# Nanobody mutations against a Chloroflexota PadR family regulator

The surface this nanobody covered on its target, a PadR family transcriptional regulator from a Chloroflexota bacterium, was a mix of helix, strand and loop. Small and nonpolar side chains made up much of it, with charged residues nearby. All structures and binding effects described here were computed, and none were measured.

Target sequence: MSRRDSITNGELNDSQYYILASLVTPRHGYAVMKLLMNVDTQTIHIGPATLYTTLKQLVDAGLVARCASDTANKIYVITAEGLERLTREIARKQAMVEFAQRALTGMTSNE

Starting nanobody: QVQLVESGGGLVQAGGSLRLSCAASGSNNSSYTEGWYRQAPGKQRELVAVIHNGEETIYADSVEGRSTISSDNAKNTVYLQLSSLKPEDTAVYYCNAILFSLYGYIKIPNYWGQGTQVTVSS

Folding the sequences together gives this model.
């Protein structure tokens, strides 16, 4: 199984998830890092090396497209395939949260 | 429910031009993106051009300077003008529309046409 198959058929890791979501709006790589610095700091820290590695993975998997430029200010945007993948990830995470929340409610509500 | 129908494909000589059209029916008044993708035999489908939020046109590196995407909202039609065509542009071209209509936050309506063949001869 290739790395590309794992991304398209498996779950996204945290860096992939946050970077993919941030590209629902077209952005330079710098803008992605700036946006993600404003996320609650306990969950994600993305430096330039992780950013470029993750962008390459997402581009190679067809989930992100790079706009026509070879400069350091390349613009990235989510593709239709990337948006479908992101939507599946959101649904999966919501189900996980709901499952755990019901378990916690059962502990406190005697159910 | 939206249906997308592509037209304008065909056989063209290298250096030539084609205009692809994508007509939408079943009406939805909001689009997040509208655009064109292509898939050559044995290759992954790739983005060609999109209009994002009705304002920003975004082009893949491979077609920048050789393509123009535009829309006519009165006709619910999106166009892709291709020029200076090369044999490597040979592919099935698909139109795509992603609508701003959040069905429970976890569904974003995403529609594809059936594809139109573009063949560029050398």
């Amino acid at each position: 199984m290739s790395r590309r198959d794992s991304i398209t058929n498996g779950e996204l890791n945290d860096s992939q998830y946050y970077i993919l979501a941030s590209l629902v709006t077209p952005r330079h790589g710098y803008a992605v890092m700036k946006l993600l610095m404003n996320v609650d700091t306990q969950t994600i820290h993305i430096g330039p090396a992780t950013l470029y590695t993750t962008l390459k993975q997402l581009v190679d998997a067809g989930l992100v497209a790079r706009c026509a430029s070879d400069t350091a200010n390349k613009i990235y945007v989510i593709t239709a395939e990337g948006l479908e993948r992101l939507t599946r990830e959101i649904a999966r995470k919501q189900a996980m949260v709901e499952f755990a929340q019901r378990a916690l409610t059962g502990m406190t509500s005697n159910e | 429910q939206v249906q997308l129908v592509e037209s304008g494909g065909g056989l063209v000589q290298a250096g030539g031009s084609l205009r692809l059209s994508c007509a939408a029916s079943g009406s939805n008044n909001s689009s997040y993106t509208e655009g064109w993708y292509r898939q050559a035999p044995g290759k992954q489908r790739e983005l060609v051009a999109v209009i994002h939020n009705g304002e920003e046109t975004i082009y893949a590196d491979s077609v920048e300077g050789r393509s123009t995407i535009s829309s006519d909202n009165a006709k619910n039609t999106v166009y892709l003008q291709l020029s200076s065509l090369k044999p490597e542009d040979t592919a099935v071209y698909y139109c795509n529309a992603i609508l701003f209509s959040l069905y429970g936050y976890i569904k974003i309506p995403n529609y594809w046409g059936q594809g139109t063949q573009v063949t560029v001869s050398s």

Numbering runs sequentially along each chain, not by an antibody scheme. In the starting model, the binder's CDR2 lay against target P26, C67 and V77, while CDR3 and the framework covered the helix carrying target A80 and L83. Framework R45 and D61 formed salt bridges with target E81 and R66, respectively. Each design was built from and compared with the best one so far, the working design.

## Design 1: I58E, Y59I, N110K

Predicted binding after I58E, Y59I and N110K was far weaker. Binder I58 had packed against target P26, C67 and V77, Y59 had formed a backbone-to-backbone hydrogen bond with A68, and N110 had hydrogen-bonded to E84. The variant had no reliable binding pose. Putting a carboxylate on a nonpolar patch may have been costly, but the three mutations could not be separated.

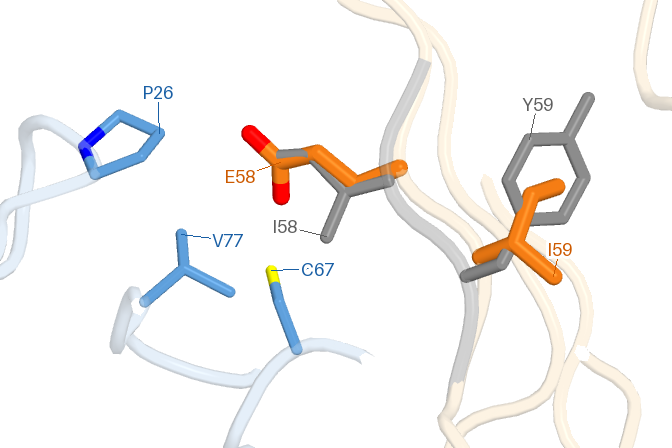
I58E and Y59I laid onto the earlier pose near target P26, C67 and V77, with old side chains gray, new ones orange and target residues blue. Each close-up shows one of several predicted models, with close polar atoms joined by dashes; only those that persist from model to model count as bonds in the text.

## Design 2: N110L

Variant N110L behaved as a badly compromised binder in the prediction. Leucine cannot replace the hydrogen bond between this CDR3 asparagine and target E84, and the complex no longer modelled convincingly. I inferred that a nonpolar group was a poor neighbor for that carboxylate.

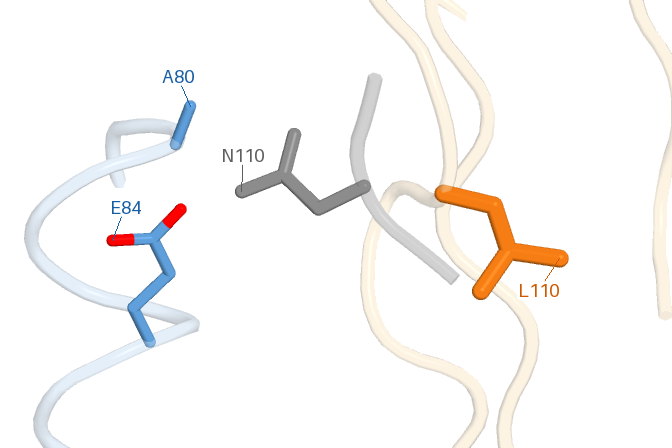
N110L beside target A80 and E84.

## Design 3: E56K, I108T, N110D

Were the binder to take on E56K, I108T and N110D, the expected result would be a large loss of binding. Binder E56 had only grazed target P26, whereas I108 had packed on L83 and N110 had bonded to E84. No dependable pose emerged. Threonine offers less nonpolar surface and aspartate could repel E84, so either might have contributed.

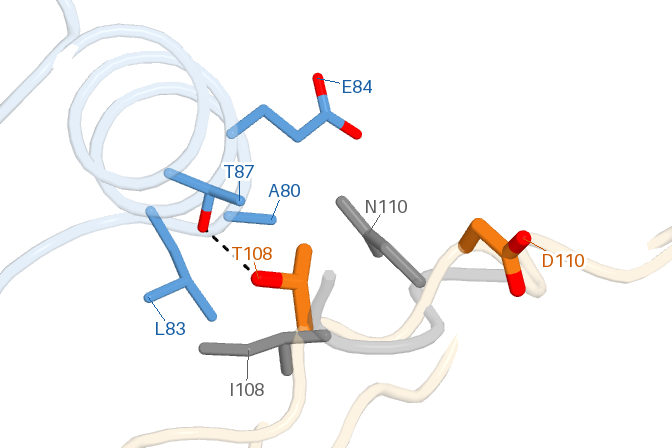
I108T and N110D near target A80, L83, E84 and T87.

## Design 4: Y32L, I58E, Y59D

I checked Y32L, I58E and Y59D in silico, and they looked like a binder downgrade. Y32 in CDR1 had hydrogen-bonded to the backbone of target V24 and packed against V24 and L83. Leucine lacks its hydroxyl, and the other mutations put acids at the CDR2 positions facing target P26, C67 and A68. With the variant's placement uncertain, I could not single out a cause.

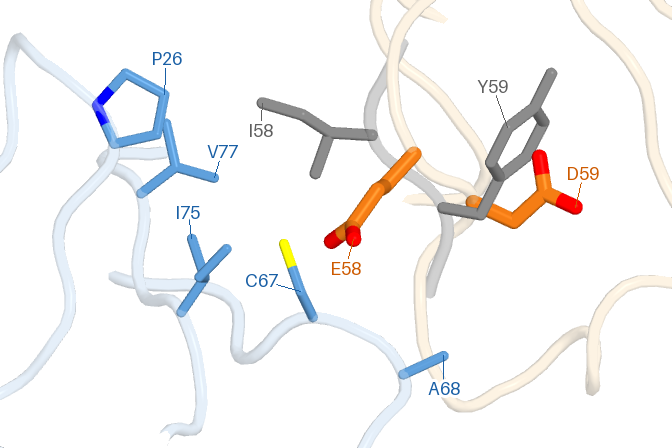
I58E and Y59D laid onto the earlier pose near target P26, C67, A68, I75 and V77.

## Design 5: E56L

E56L appeared to have essentially no effect on predicted binding. The new CDR2 leucine packed against target P26, which glutamate had only brushed, but binder I98 lost its packing on target A80. The two changes may have offset each other, and the starting sequence remained the working design.

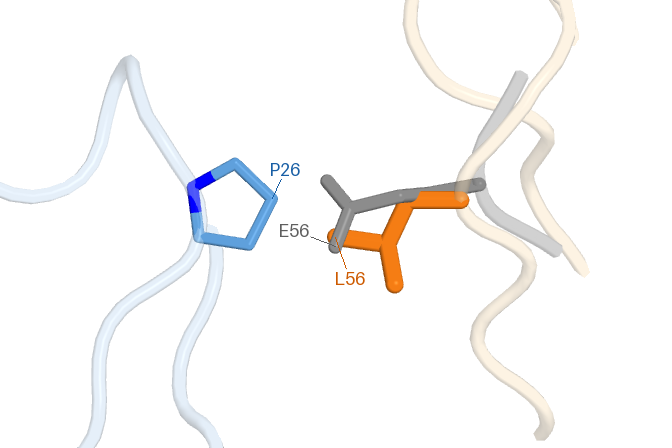
E56L beside target P26.

## Design 6: I106V, I108L, N110Y

In silico, I106V, I108L and N110Y were expected to lower affinity sharply. Binder I106 had lightly touched target T87 and Q94, I108 had rested on L83, and N110 had bonded to E84. The variant could not be placed with confidence. The first two swaps were conservative, which made the bulky tyrosine my suspect, though it was not tested alone.

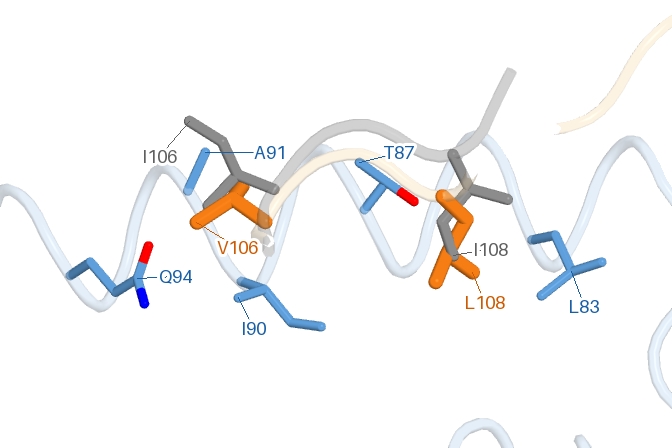
I106V and I108L near target L83, T87, I90, A91 and Q94.

## Design 7: Y32H, N96D, K107N

Modelled binding after Y32H, N96D and K107N was much weaker, and no trustworthy pose remained. Histidine is too short to copy binder Y32's reach to target V24. In CDR3, N96 had only skimmed target A80 and K107 had no consistent contact, but their mutations both made the loop more negative. Any of these changes could have mattered.

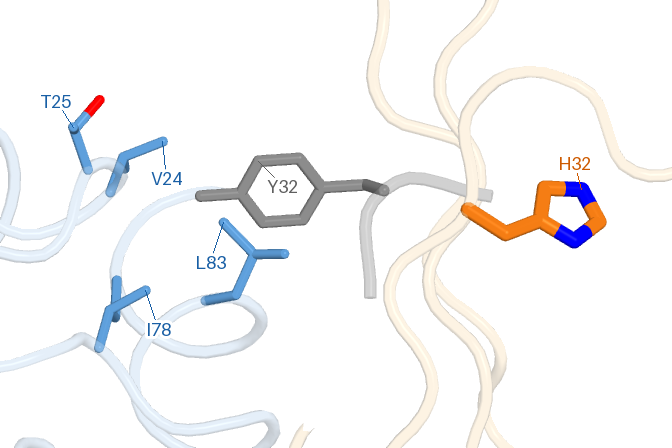
Y32H laid onto the earlier pose near target V24, T25, I78 and L83.

## Design 8: N96D

Variant N96D behaved as a severely compromised binder in the calculation. This mutation alone was enough to leave the pose unresolved, so it could account for the previous result. The asparagine's faint contact with target A80 did not explain so large an effect. Possibly the new charge was partly buried, or sat too near target E81 and E84.

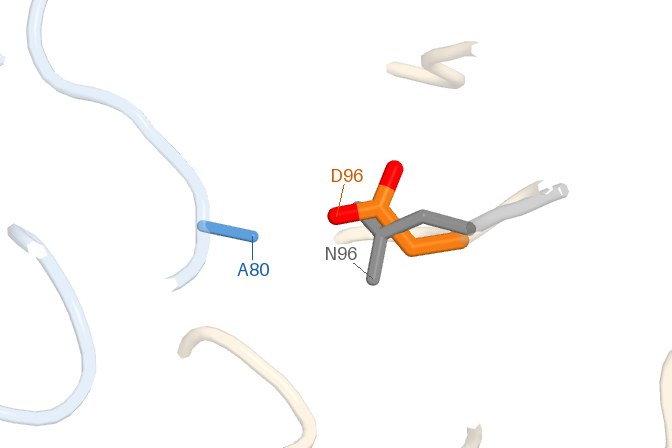
N96D laid onto the earlier pose beside target A80.

## Design 9: I98S

With I98S, the predicted result was a loss of binding. This CDR3 isoleucine had packed against target A80 and L83, and the serine variant found no convincing pose. A small polar side chain probably left that nonpolar stretch of helix poorly covered.

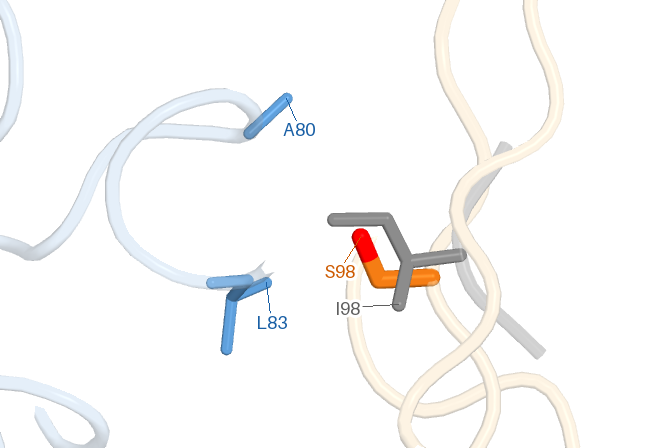
I98S beside target A80 and L83.

## Design 10: H52R

Checked in silico, H52R looked like a major upgrade. Arginine in CDR2 packed on target P26, as histidine had, and the other changes were spread around the interface. Binder Q44 gained a hydrogen bond to the backbone of target D60, L47 packed on T79, and D61 paired backbone to backbone with R66. Meanwhile, binder Y32 lost its hydrogen bond and packing with target V24.

The longer, flexible side chain may have let the whole nanobody settle differently. H52R was carried into the working design.

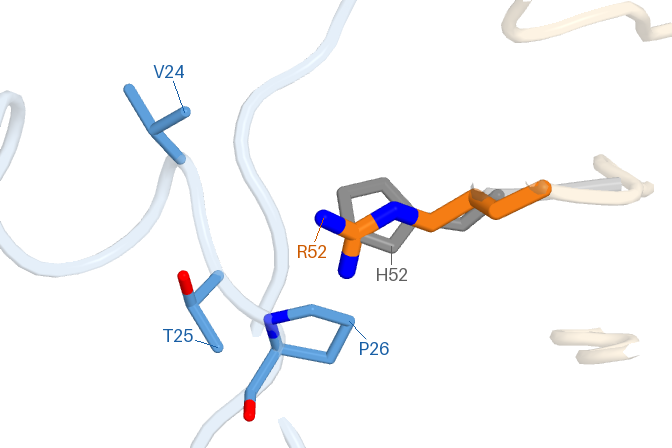
H52R near target V24, T25 and P26.

## Design 11: F100Y, I106Q, N110H

F100Y, I106Q and N110H appeared to impair predicted binding. Binder position 100 lost its light touch on target L83, and position 106 went from packing on Q94 to grazing T87. H110 packed on target L83 and E84, where N110 had by then only brushed A80 and E84. That added contact did not rescue the combination, perhaps because CDR3 had become more polar elsewhere.

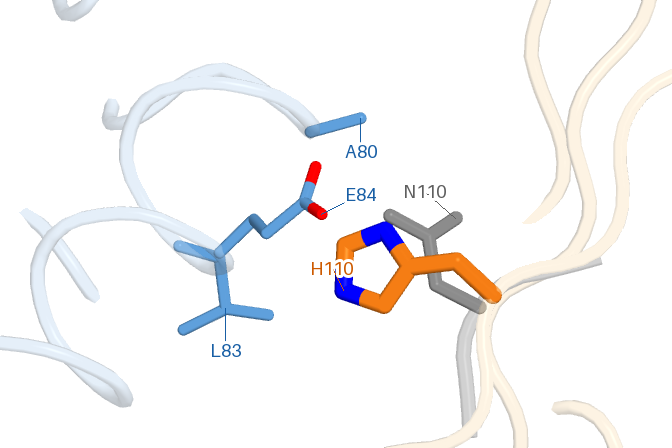
N110H near target A80, L83 and E84.

## Design 12: I58D, F100R, N110R

In silico, I58D, F100R and N110R were expected to cut affinity steeply, and the pose became unreliable. Aspartate replaced the binder isoleucine that packed on target P26 and C67. The arginines replaced residues lightly touching target L83, A80 and E84. An acid at position 58 again accompanied a loss, consistent with a nonpolar site, although it never came alone.

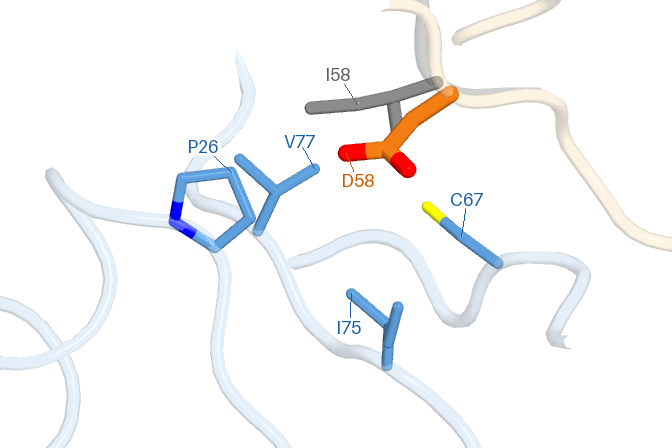
I58D laid onto the earlier pose near target P26, C67, I75 and V77.

## Design 13: Y32F, I58F, N110S

Predicted binding after Y32F, I58F and N110S was stronger. Binder F58 kept isoleucine's contacts with target P26 and C67 and also reached I75 and V77. Position 32 had no stable contact before or after, S110 just brushed target A80, and binder D61 gained packing on target K74.

The broad ring covering a nonpolar patch was the likeliest explanation, though no variant isolated it. All three mutations joined the working design.

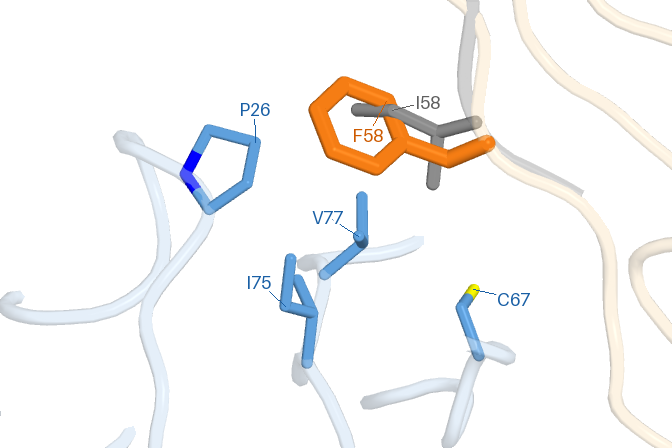
I58F against target P26, C67, I75 and V77.

## Design 14: Y105N

Variant Y105N behaved in the model as a binder equivalent to the working design. Neither side chain at this CDR3 position made lasting contact with the target, which probably explained the indifference. The mutation was not kept.

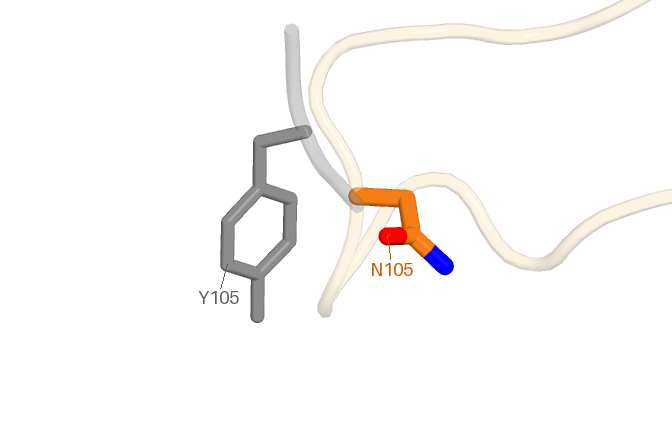
Y105N, with no target residue close enough to draw.

## Design 15: R52K, F58I, N96F

Were the binder to adopt R52K, F58I and N96F, the computed result would be a heavy loss of binding. In the working design, R52 both packed on target P26 and hydrogen-bonded to the backbone of V24, F58 covered the patch around C67, and N96 grazed A80. The variant had no credible pose. Lysine keeps arginine's charge but not its reach, isoleucine covers less than phenylalanine, and a ring at position 96 might crowd the helix. Their shares in the loss were unresolved.

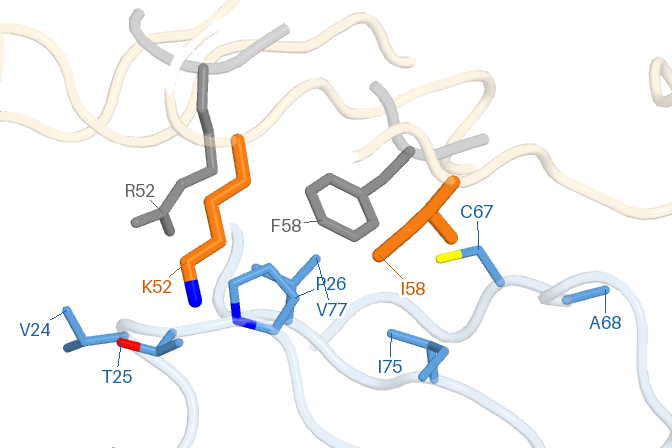
F58I and R52K near target V24, T25, P26, C67, A68, I75 and V77.

## Design 16: F58M, I106S, S110V

I checked F58M, I106S and S110V in silico, and they looked like a serious downgrade. Binder M58 held on to target P26 and C67 but gave up I75 and V77. S106 newly grazed target T87 and Q94, V110 brushed E84 as well as A80, and binder F100 gained packing on target V24. The reduced coverage at position 58 may have hurt, as may a nonpolar valine beside target E84.

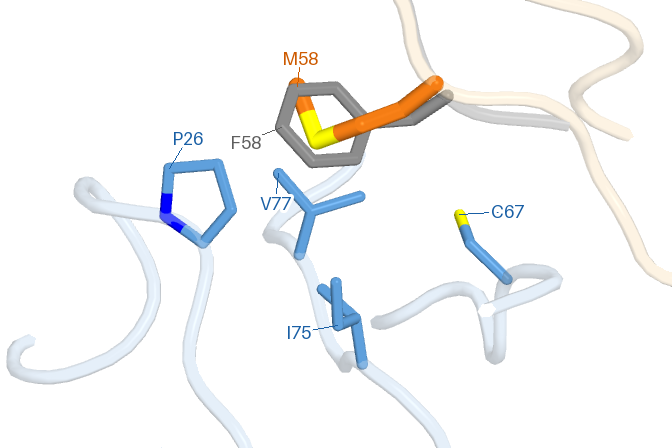
F58M near target P26, C67, I75 and V77.

## Design 17: T57K

T57K appeared to improve predicted binding. This CDR2 threonine had made no persistent contact, and lysine only skimmed target A68, S69 and D70. Binder F58 gained packing on target S69. Binder D61 gained packing on target R66, while losing its hydrogen bond to the A68 backbone and its packing and salt bridge with K74.

Attraction to target D70 might have helped, but no salt bridge to it appeared, and the contacts did not clearly explain the gain. T57K entered the working design.

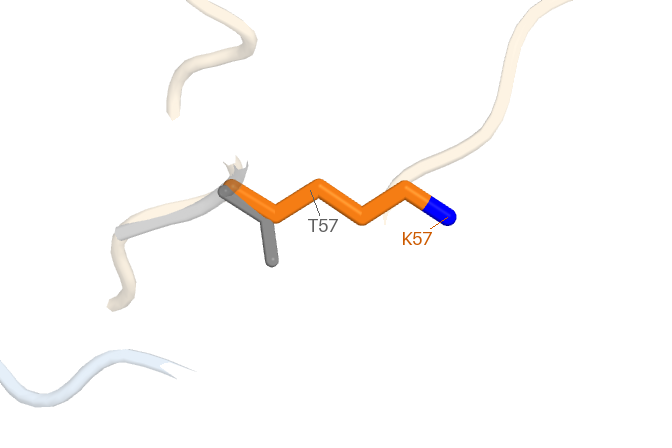
T57K, with no target residue close enough to draw.

## Design 18: I108L

In silico, I108L was expected to leave affinity about the same. Binder I108 had packed on target L83 and T87, and leucine retained only L83. Similar size and hydrophobicity apparently sufficed, and I108 stayed.

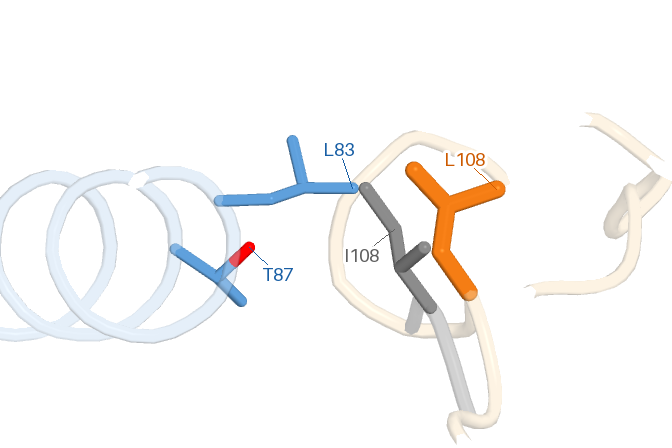
I108L beside target L83 and T87.

## The resulting complex

Design 17 was the best overall, carrying Y32F, H52R, T57K, I58F and N110S. Its predicted binding was far better than the starting nanobody's, and its interface was modelled with confidence.

Final sequence: QVQLVESGGGLVQAGGSLRLSCAASGSNNSSFTEGWYRQAPGKQRELVAVIRNGEEKFYADSVEGRSTISSDNAKNTVYLQLSSLKPEDTAVYYCNAILFSLYGYIKIPSYWGQGTQVTVSS

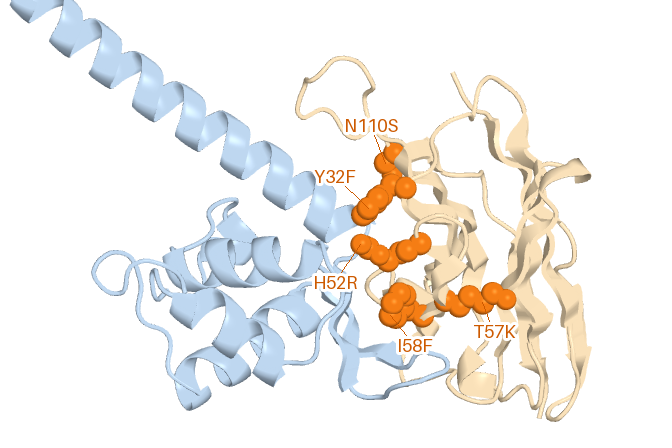
The whole final complex, with the target pale blue, the binder pale orange and side chains that differ from the start as orange spheres.

## What this target wants from a binder

The predictions favored nonpolar cover in two places. One was the target patch of P26, C67, I75 and V77, best served by phenylalanine at binder position 58. The other was the helix face of A80, L83, T87 and I90, covered by binder I98, I106 and I108, with leucine also acceptable at 108. Arginine was favored at binder position 52, where it lay on target P26 and reached the V24 backbone, and lysine was favored at 57.

The modelled interface also included residues never tested alone. Framework Y37 and W112 sat on target A80, L47 lay on A65 and T79, and R45 and D61 formed salt bridges with E81 and R66. Binder Y59 paired with the backbone of target A68.

The predictions argued against aspartate at binder position 96, serine at 98 and leucine at 110. Less directly, since the evidence came from combined mutations, they disfavored acids at 58 and suggested keeping 110 small, polar and uncharged.